# Side-chain changes in a minibinder against a DUF4304 protein

The starting design is an 89-residue minibinder that lays its first helix across a DUF4304 domain-containing protein from Prevotellaceae. All structures and binding effects here come from computation rather than measurement.

Target sequence: MDRKKIAVRVIKEELSGFGFSQNGKEWFLGSDEVVFVLALQKSSFDDCLYFNVGIYIYSLSMITRTPKERECHIRTRLEDLFVHQIGRTPPNLYYTDTDEDFEKSLRILLKQFLCPLLSPLTNISGLKELYRNNVFSKSLISREAREIISNLS

Starting binder: MSDDSTTVREDPDDGTLEAEVTREGVTVEVTAHRDNSDADIERHAELAYYALDDDAVAGLTKAQKRELVERAGAAAREALREQRRRERR

This is the structural model for those sequences.
Amino acid sequence: MDRKKIAVRVIKEELSGFGFSQNGKEWFLGSDEVVFVLALQKSSFDDCLYFNVGIYIYSLSMITRTPKERECHIRTRLEDLFVHQIGRTPPNLYYTDTDEDFEKSLRILLKQFLCPLLSPLTNISGLKELYRNNVFSKSLISREAREIISNLS
Amino acid sequence: MSDDSTTVREDPDDGTLEAEVTREGVTVEVTAHRDNSDADIERHAELAYYALDDDAVAGLTKAQKRELVERAGAAAREALREQRRRERR
Repeated sequence: MDRKKIAVRVIKEELSGFGFSQNGKEWFLGSDEVVFVLALQKSSFDDCLYFNVGIYIYSLSMITRTPKERECHIRTRLEDLFVHQIGRTPPNLYYTDTDEDFEKSLRILLKQFLCPLLSPLTNISGLKELYRNNVFSKSLISREAREIISNLS
Repeated sequence: MSDDSTTVREDPDDGTLEAEVTREGVTVEVTAHRDNSDADIERHAELAYYALDDDAVAGLTKAQKRELVERAGAAAREALREQRRRERR
């Protein structure tokens, strides 16, 4: 079964109202400070589909094109953004037995967990707040990005 | 190739380190923070590898790619373990 096709459809449906742009298997939402990137990755090592998140910070390197997730300064799996949630458990996409359960879980993850974070994910002040709240505790963060977002001022 | 290497750079003030592993001319740099778990670091190695240019890794076999990722994660984990040991005095 083709879970990639399901994921592309669900992401398009759930994120279209937030102003995302799409290029292939990557979706972008940005400001003049940062771009949030959601990307699909087929694993090089097994038959897994990963949902990757990247945050590109323009003050570190200015580009005129839309950044790829692989170029972002903060990178993580989508599900790892929600490990700090209290009172709510995000759905686990990797333990879904059927494509119907996968689709349902992905809709919940996007609509109920990701979408409420989109505003702070798209500006520097919001990134600093999320950092202080341990949202990026599992994230791969470049040294320069960490210097910016860990600054309390 | 004789260029296989592992280097580690640490910033004790902010608790980060960077482990750089080179195999067959291909380099992966894994950034870790003192609060990361081993699983976090393994994830970071996978993400760091995925960021490499497709052309840069085209000459590696699947087994070589897997070994590069594993060695990069292991180097970062071992460096972080050593840093933690020094800080517990």

Along that helix, binder Asp40, Glu46 and Asp54 form salt bridges with target Lys138, Arg77 and Arg70, respectively, while binder His44 and Leu47 rest against target Leu140. The binder's first strand reaches target Arg143, and its second helix leans on target Phe45.

Each candidate is compared with the parent sequence, meaning the best design up to that point.

## 1. Tyr50→Pro

With Tyr50→Pro on the binder, predicted affinity falls sharply relative to the parent sequence. Tyr50 sits in the first helix against target Gln41, and the proline candidate has no reliable placement on the target. Proline removes the aromatic ring and cannot donate a backbone hydrogen bond, so it probably costs both packing and helix regularity.

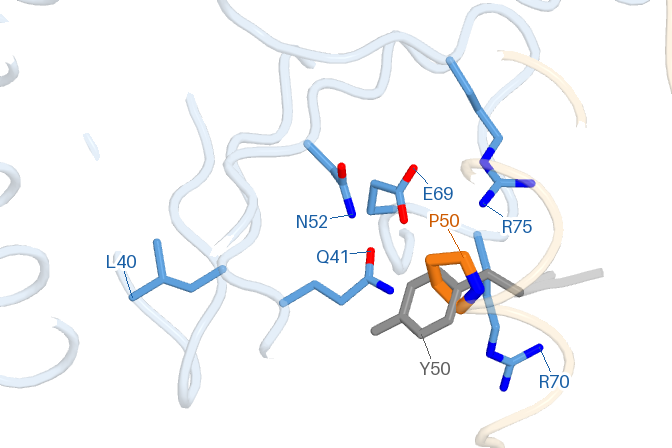
Tyr50→Pro, with the old side chain in gray, the new one in orange and target residues including Gln41, Arg70 and Arg75 in blue. These views use one predicted model apiece and draw its polar contacts as dashes; the discussion ignores those that don't recur across predictions.

## 2. Glu18→Lys

In the event of Glu18→Lys, affinity for the target is expected to drop steeply. Glu18, on the binder's second strand, only grazes target Arg143, and lysine makes no stable contact. Placing a positive charge near that arginine may be unfavorable, though so faint a contact hardly explains the size of the loss.

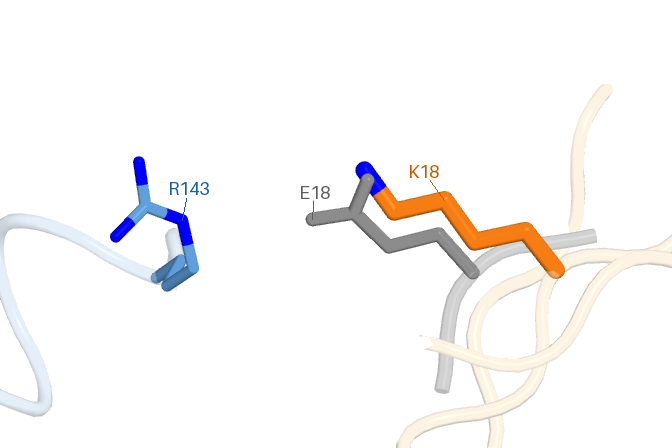
Glu18→Lys beside target Arg143.

## 3. Leu47→Trp

The model suggests that Leu47→Trp leaves affinity far lower than before. From the first helix, Leu47 nestles against target Arg75, Thr76 and Leu140, with a backbone hydrogen bond to Arg75. The tryptophan candidate cannot be docked with confidence, plausibly because its rings are too bulky for this site.

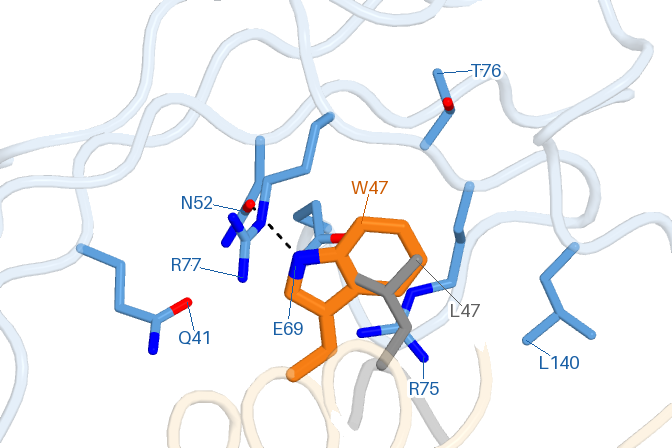
Leu47→Trp among target residues including Arg75, Thr76, Arg77 and Leu140.

## 4. Asp40→Tyr

Asp40→Tyr is flagged for a large predicted loss of affinity. Asp40, in the first helix, lies against target Lys138 and pairs with its charge. With tyrosine the binding arrangement becomes uncertain, suggesting that a large neutral ring cannot stand in for the salt bridge.

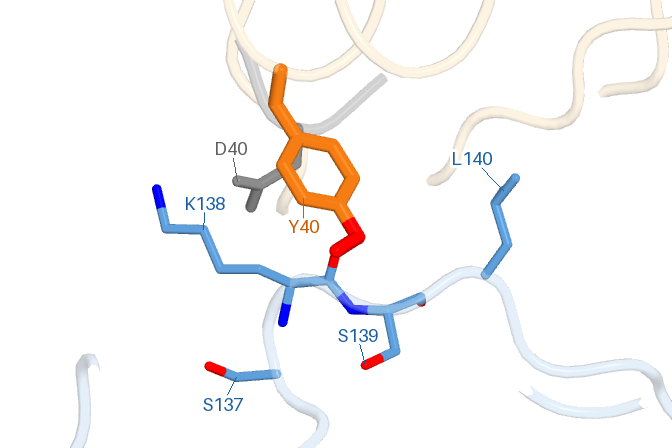
Asp40→Tyr with target Ser137, Lys138, Ser139 and Leu140.

## 5. Thr31→Phe

With Thr31→Phe on the binder, computed affinity is greatly reduced. Thr31, on the third strand, lightly brushes target Leu140 and Ile141, while the phenylalanine candidate finds no convincing fit. Although these neighbors are hydrophobic, there may be too little room beside their loop for an aromatic ring.

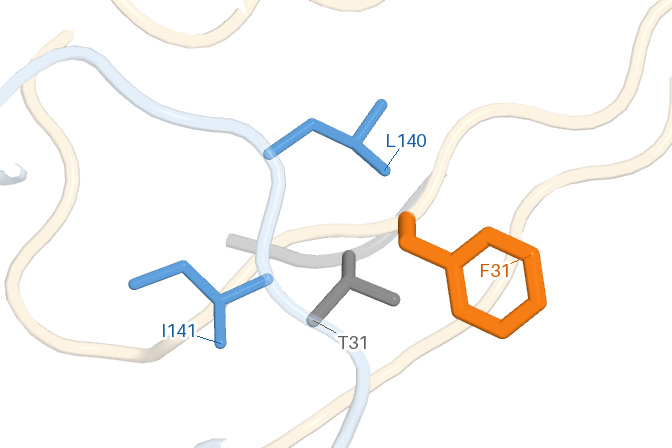
Thr31→Phe next to target Leu140 and Ile141.

## 6. Ala51→Met

Given Ala51→Met, affinity is expected to decrease substantially. Ala51 sits in the first helix directly against target Arg70, and methionine leaves the complex poorly defined. A small side chain probably lets the helix approach more closely than a long one can.

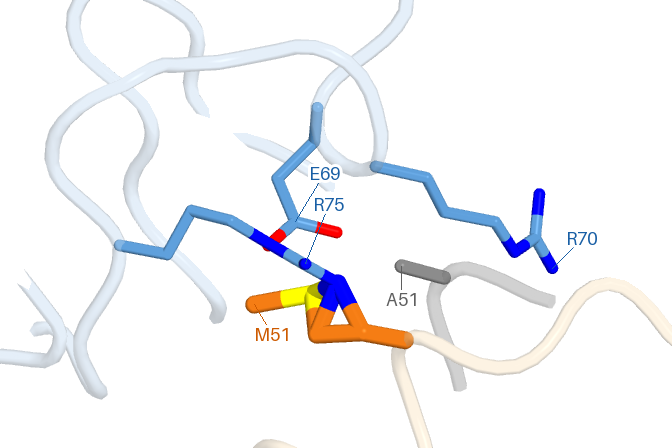
Ala51→Met with target Glu69, Arg70 and Arg75.

## 7. His44→Pro

The model puts affinity after His44→Pro far below that of the parent sequence. Binder His44 hydrogen-bonds to the backbone of target Lys138 and Ser139 and presses against Ser139 and Leu140. No dependable placement emerges with proline, which likely distorts the first helix and offers little reach toward this loop.

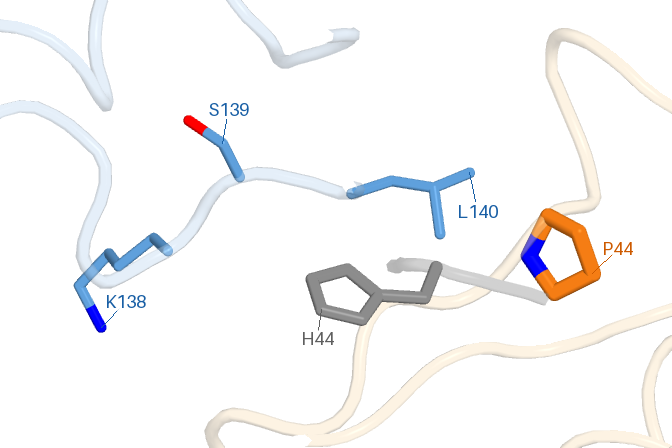
His44→Pro, overlaid on the parent's pose, with target Lys138, Ser139 and Leu140.

## 8. Ala51→Asn

Ala51→Asn draws a flag for a large modelled affinity loss. The contact between binder Ala51 and target Arg70 again gives way to an uncertain complex. Polar asparagine and nonpolar methionine both fare badly, which points to size as the shared problem.

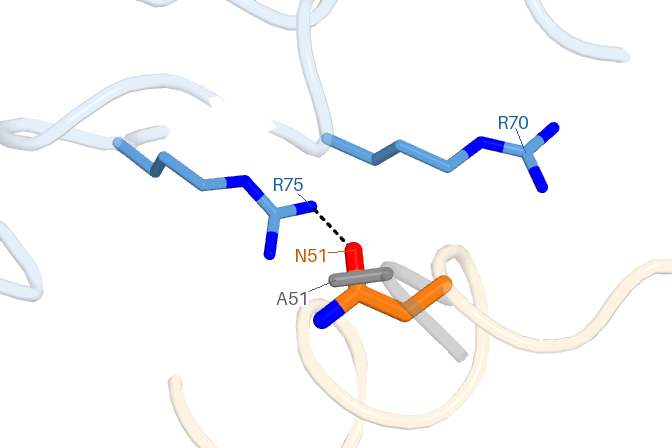
Ala51→Asn near target Arg70 and Arg75.

## 9. Asp11→Ser

With Asp11→Ser on the binder, predicted affinity rises relative to the parent sequence. Asp11, on the first strand, lies against target Arg143 in a salt bridge, whereas serine makes a hydrogen bond to the same residue. A small neutral group may fit more easily or cost less to strip of water, but the contacts alone do not explain the gain. Ser11 is carried forward in the new parent sequence.

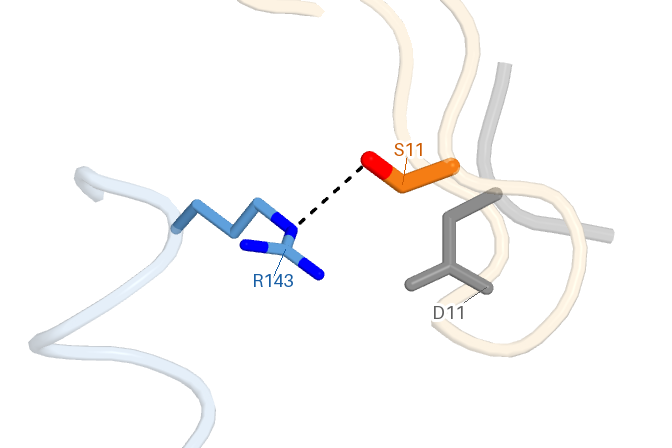
Asp11→Ser beside target Arg143.

## 10. His44→Glu

In the event of His44→Glu, affinity is expected to fall far below that of the Ser11 parent. Where histidine fits against the target loop from Lys138 to Leu140, glutamate yields no trustworthy arrangement. Despite the nearby lysine, a carboxylate is probably ill suited to a surface of backbone groups and leucine.

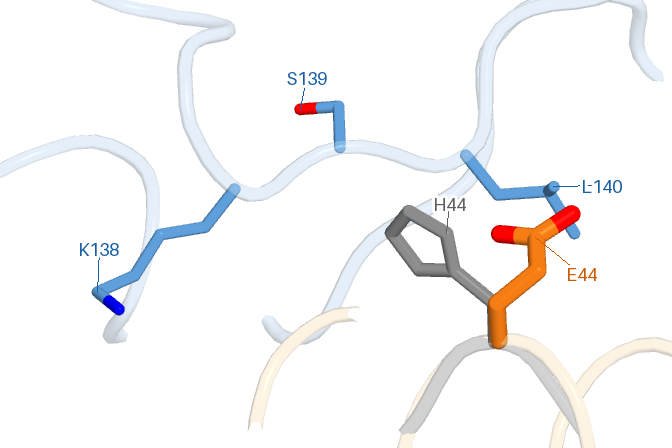
His44→Glu, overlaid on the parent's pose, with target Lys138, Ser139 and Leu140.

## 11. Leu47→Gln

The model suggests that Leu47→Gln leaves affinity much weaker. Leucine's fit against target Arg75, Thr76 and Leu140 is replaced by an ill-defined complex. Glutamine is roughly similar in size but polar, so this position appears to need hydrophobic character as well as modest bulk.

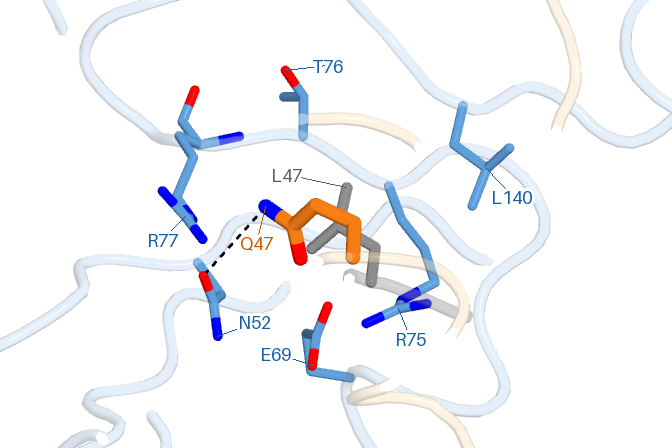
Leu47→Gln among target residues including Arg75, Thr76 and Leu140.

## 12. Glu18→Pro

Glu18→Pro is flagged for a predicted loss of affinity. Glutamate's light touch on target Arg143 disappears, and proline keeps no consistent contact. Elsewhere, binder Lys65 loses its contact with target Phe45. Proline may disturb the second strand, and both substitutions at this position remove a negative charge that could complement the arginine.

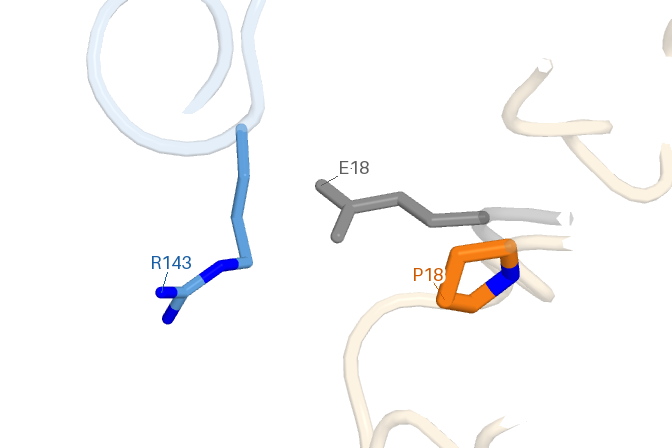
Glu18→Pro beside target Arg143.

## 13. Leu47→Arg

With Leu47→Arg on the binder, modelled affinity drops heavily. Leucine's packing gives way to a complex with no reliable geometry. Arginine would bring a long, positively charged side chain close to target Arg75 and Arg77. Together with tryptophan and glutamine, it suggests that the site prefers a compact, nonpolar residue.

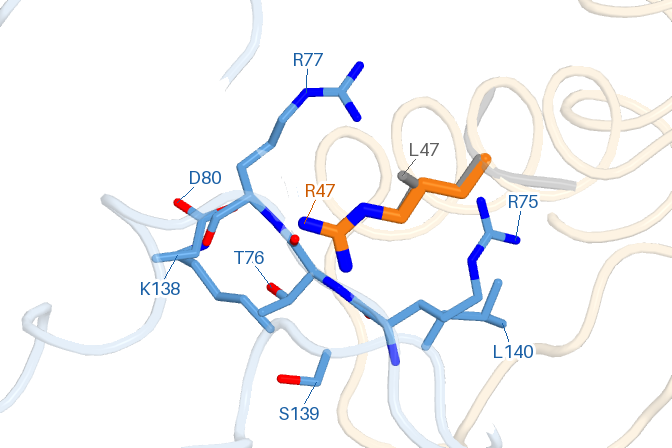
Leu47→Arg, overlaid on the parent's pose, with target residues including Arg75, Arg77, Asp80 and Leu140.

## 14. Ala48→Gln

Given Ala48→Gln, affinity is expected to decline sharply. Ala48, in the first helix, only skims target Arg75 and Leu140, while glutamine makes fuller contact with Leu140. Binder Tyr49 also meets target Phe45, and binder Asp14 no longer sits near the like-charged target Glu147. These seemingly helpful changes do not account for the result, though crowding a polar amide against leucine may carry a cost.

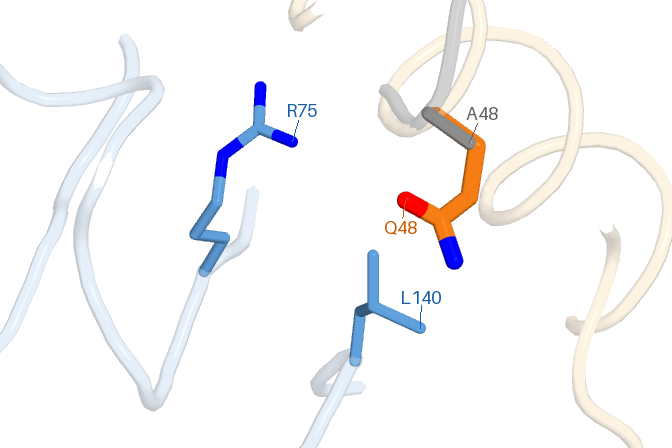
Ala48→Gln with target Arg75 and Leu140.

## 15. His44→Met

The model suggests that His44→Met leaves affinity higher than before. Methionine gives up histidine's hydrogen bonds to the target backbone and lies along Lys138, Ser139 and Leu140. Being flexible, uncharged and comfortable in a helix, it may cover this loop in a way that proline and glutamate cannot.

The binder also shifts on the target. Its Ser11 and Asp14 gain hydrogen bonds to target Arg146 and Tyr131, respectively, while its His33 loses contact with Arg146. Like-charge pairings ease between binder Asp14 and target Glu147 and between binder Arg43 and target Arg77, but one appears between binder Arg9 and target Arg143. The gain may therefore reflect this wider rearrangement too. Met44 is kept.

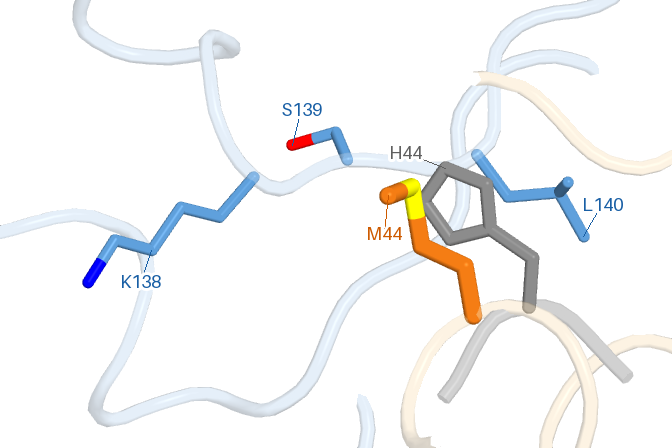
His44→Met with target Lys138, Ser139 and Leu140.

## What this target wants from a binder

The design with the best predicted binding carries Asp11→Ser + His44→Met, and its interface is modelled with confidence.

Final binder: MSDDSTTVRESPDDGTLEAEVTREGVTVEVTAHRDNSDADIERMAELAYYALDDDAVAGLTKAQKRELVERAGAAAREALREQRRRERR

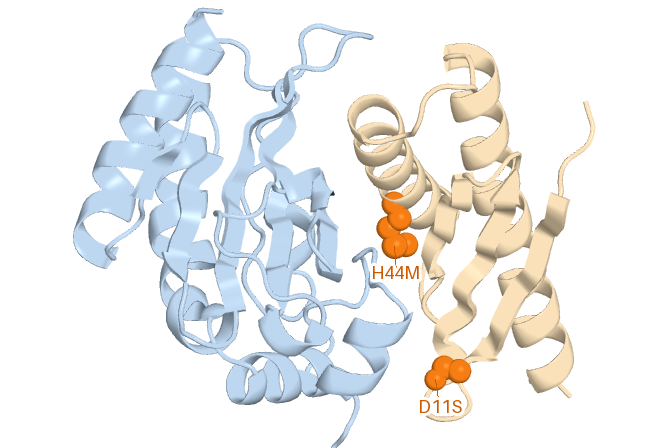
The whole final complex, with the target in pale blue, the binder in pale orange and the side chains from Asp11→Ser + His44→Met as orange spheres.

The predictions favor an intact first helix with medium-sized nonpolar side chains at its center. Binder Met44 covers the target loop from Lys138 to Leu140, and binder Leu47 covers the target strand from Arg75 to Arg77. Nearby, binder Tyr50 contacts target Gln41 and Arg70, and alanine is preferred over the larger residues tried at binder positions 48 and 51.

Complementary charges surround this center, pairing binder Asp40, Arg43, Glu46 and Asp54 with target Lys138, Asp80, Arg77 and Arg70, respectively. Of these, only Asp40 is tested by substitution.

On the binder's strands, the predictions favor small polar residues at positions 11 and 31 and an acidic one at 18. In the final complex, Ser11 hydrogen-bonds to target Arg146, Glu18 forms a salt bridge with that same arginine, and Thr31 hydrogen-bonds to the backbone of target Ile141.

The predictions argue against proline at binder positions 18, 44 and 50, extra bulk at 31, 47, 48 and 51, and trading the acid at 40 for an aromatic ring. They also disfavor a positive charge at 18, a negative charge at 44, and a polar or positively charged side chain at 47.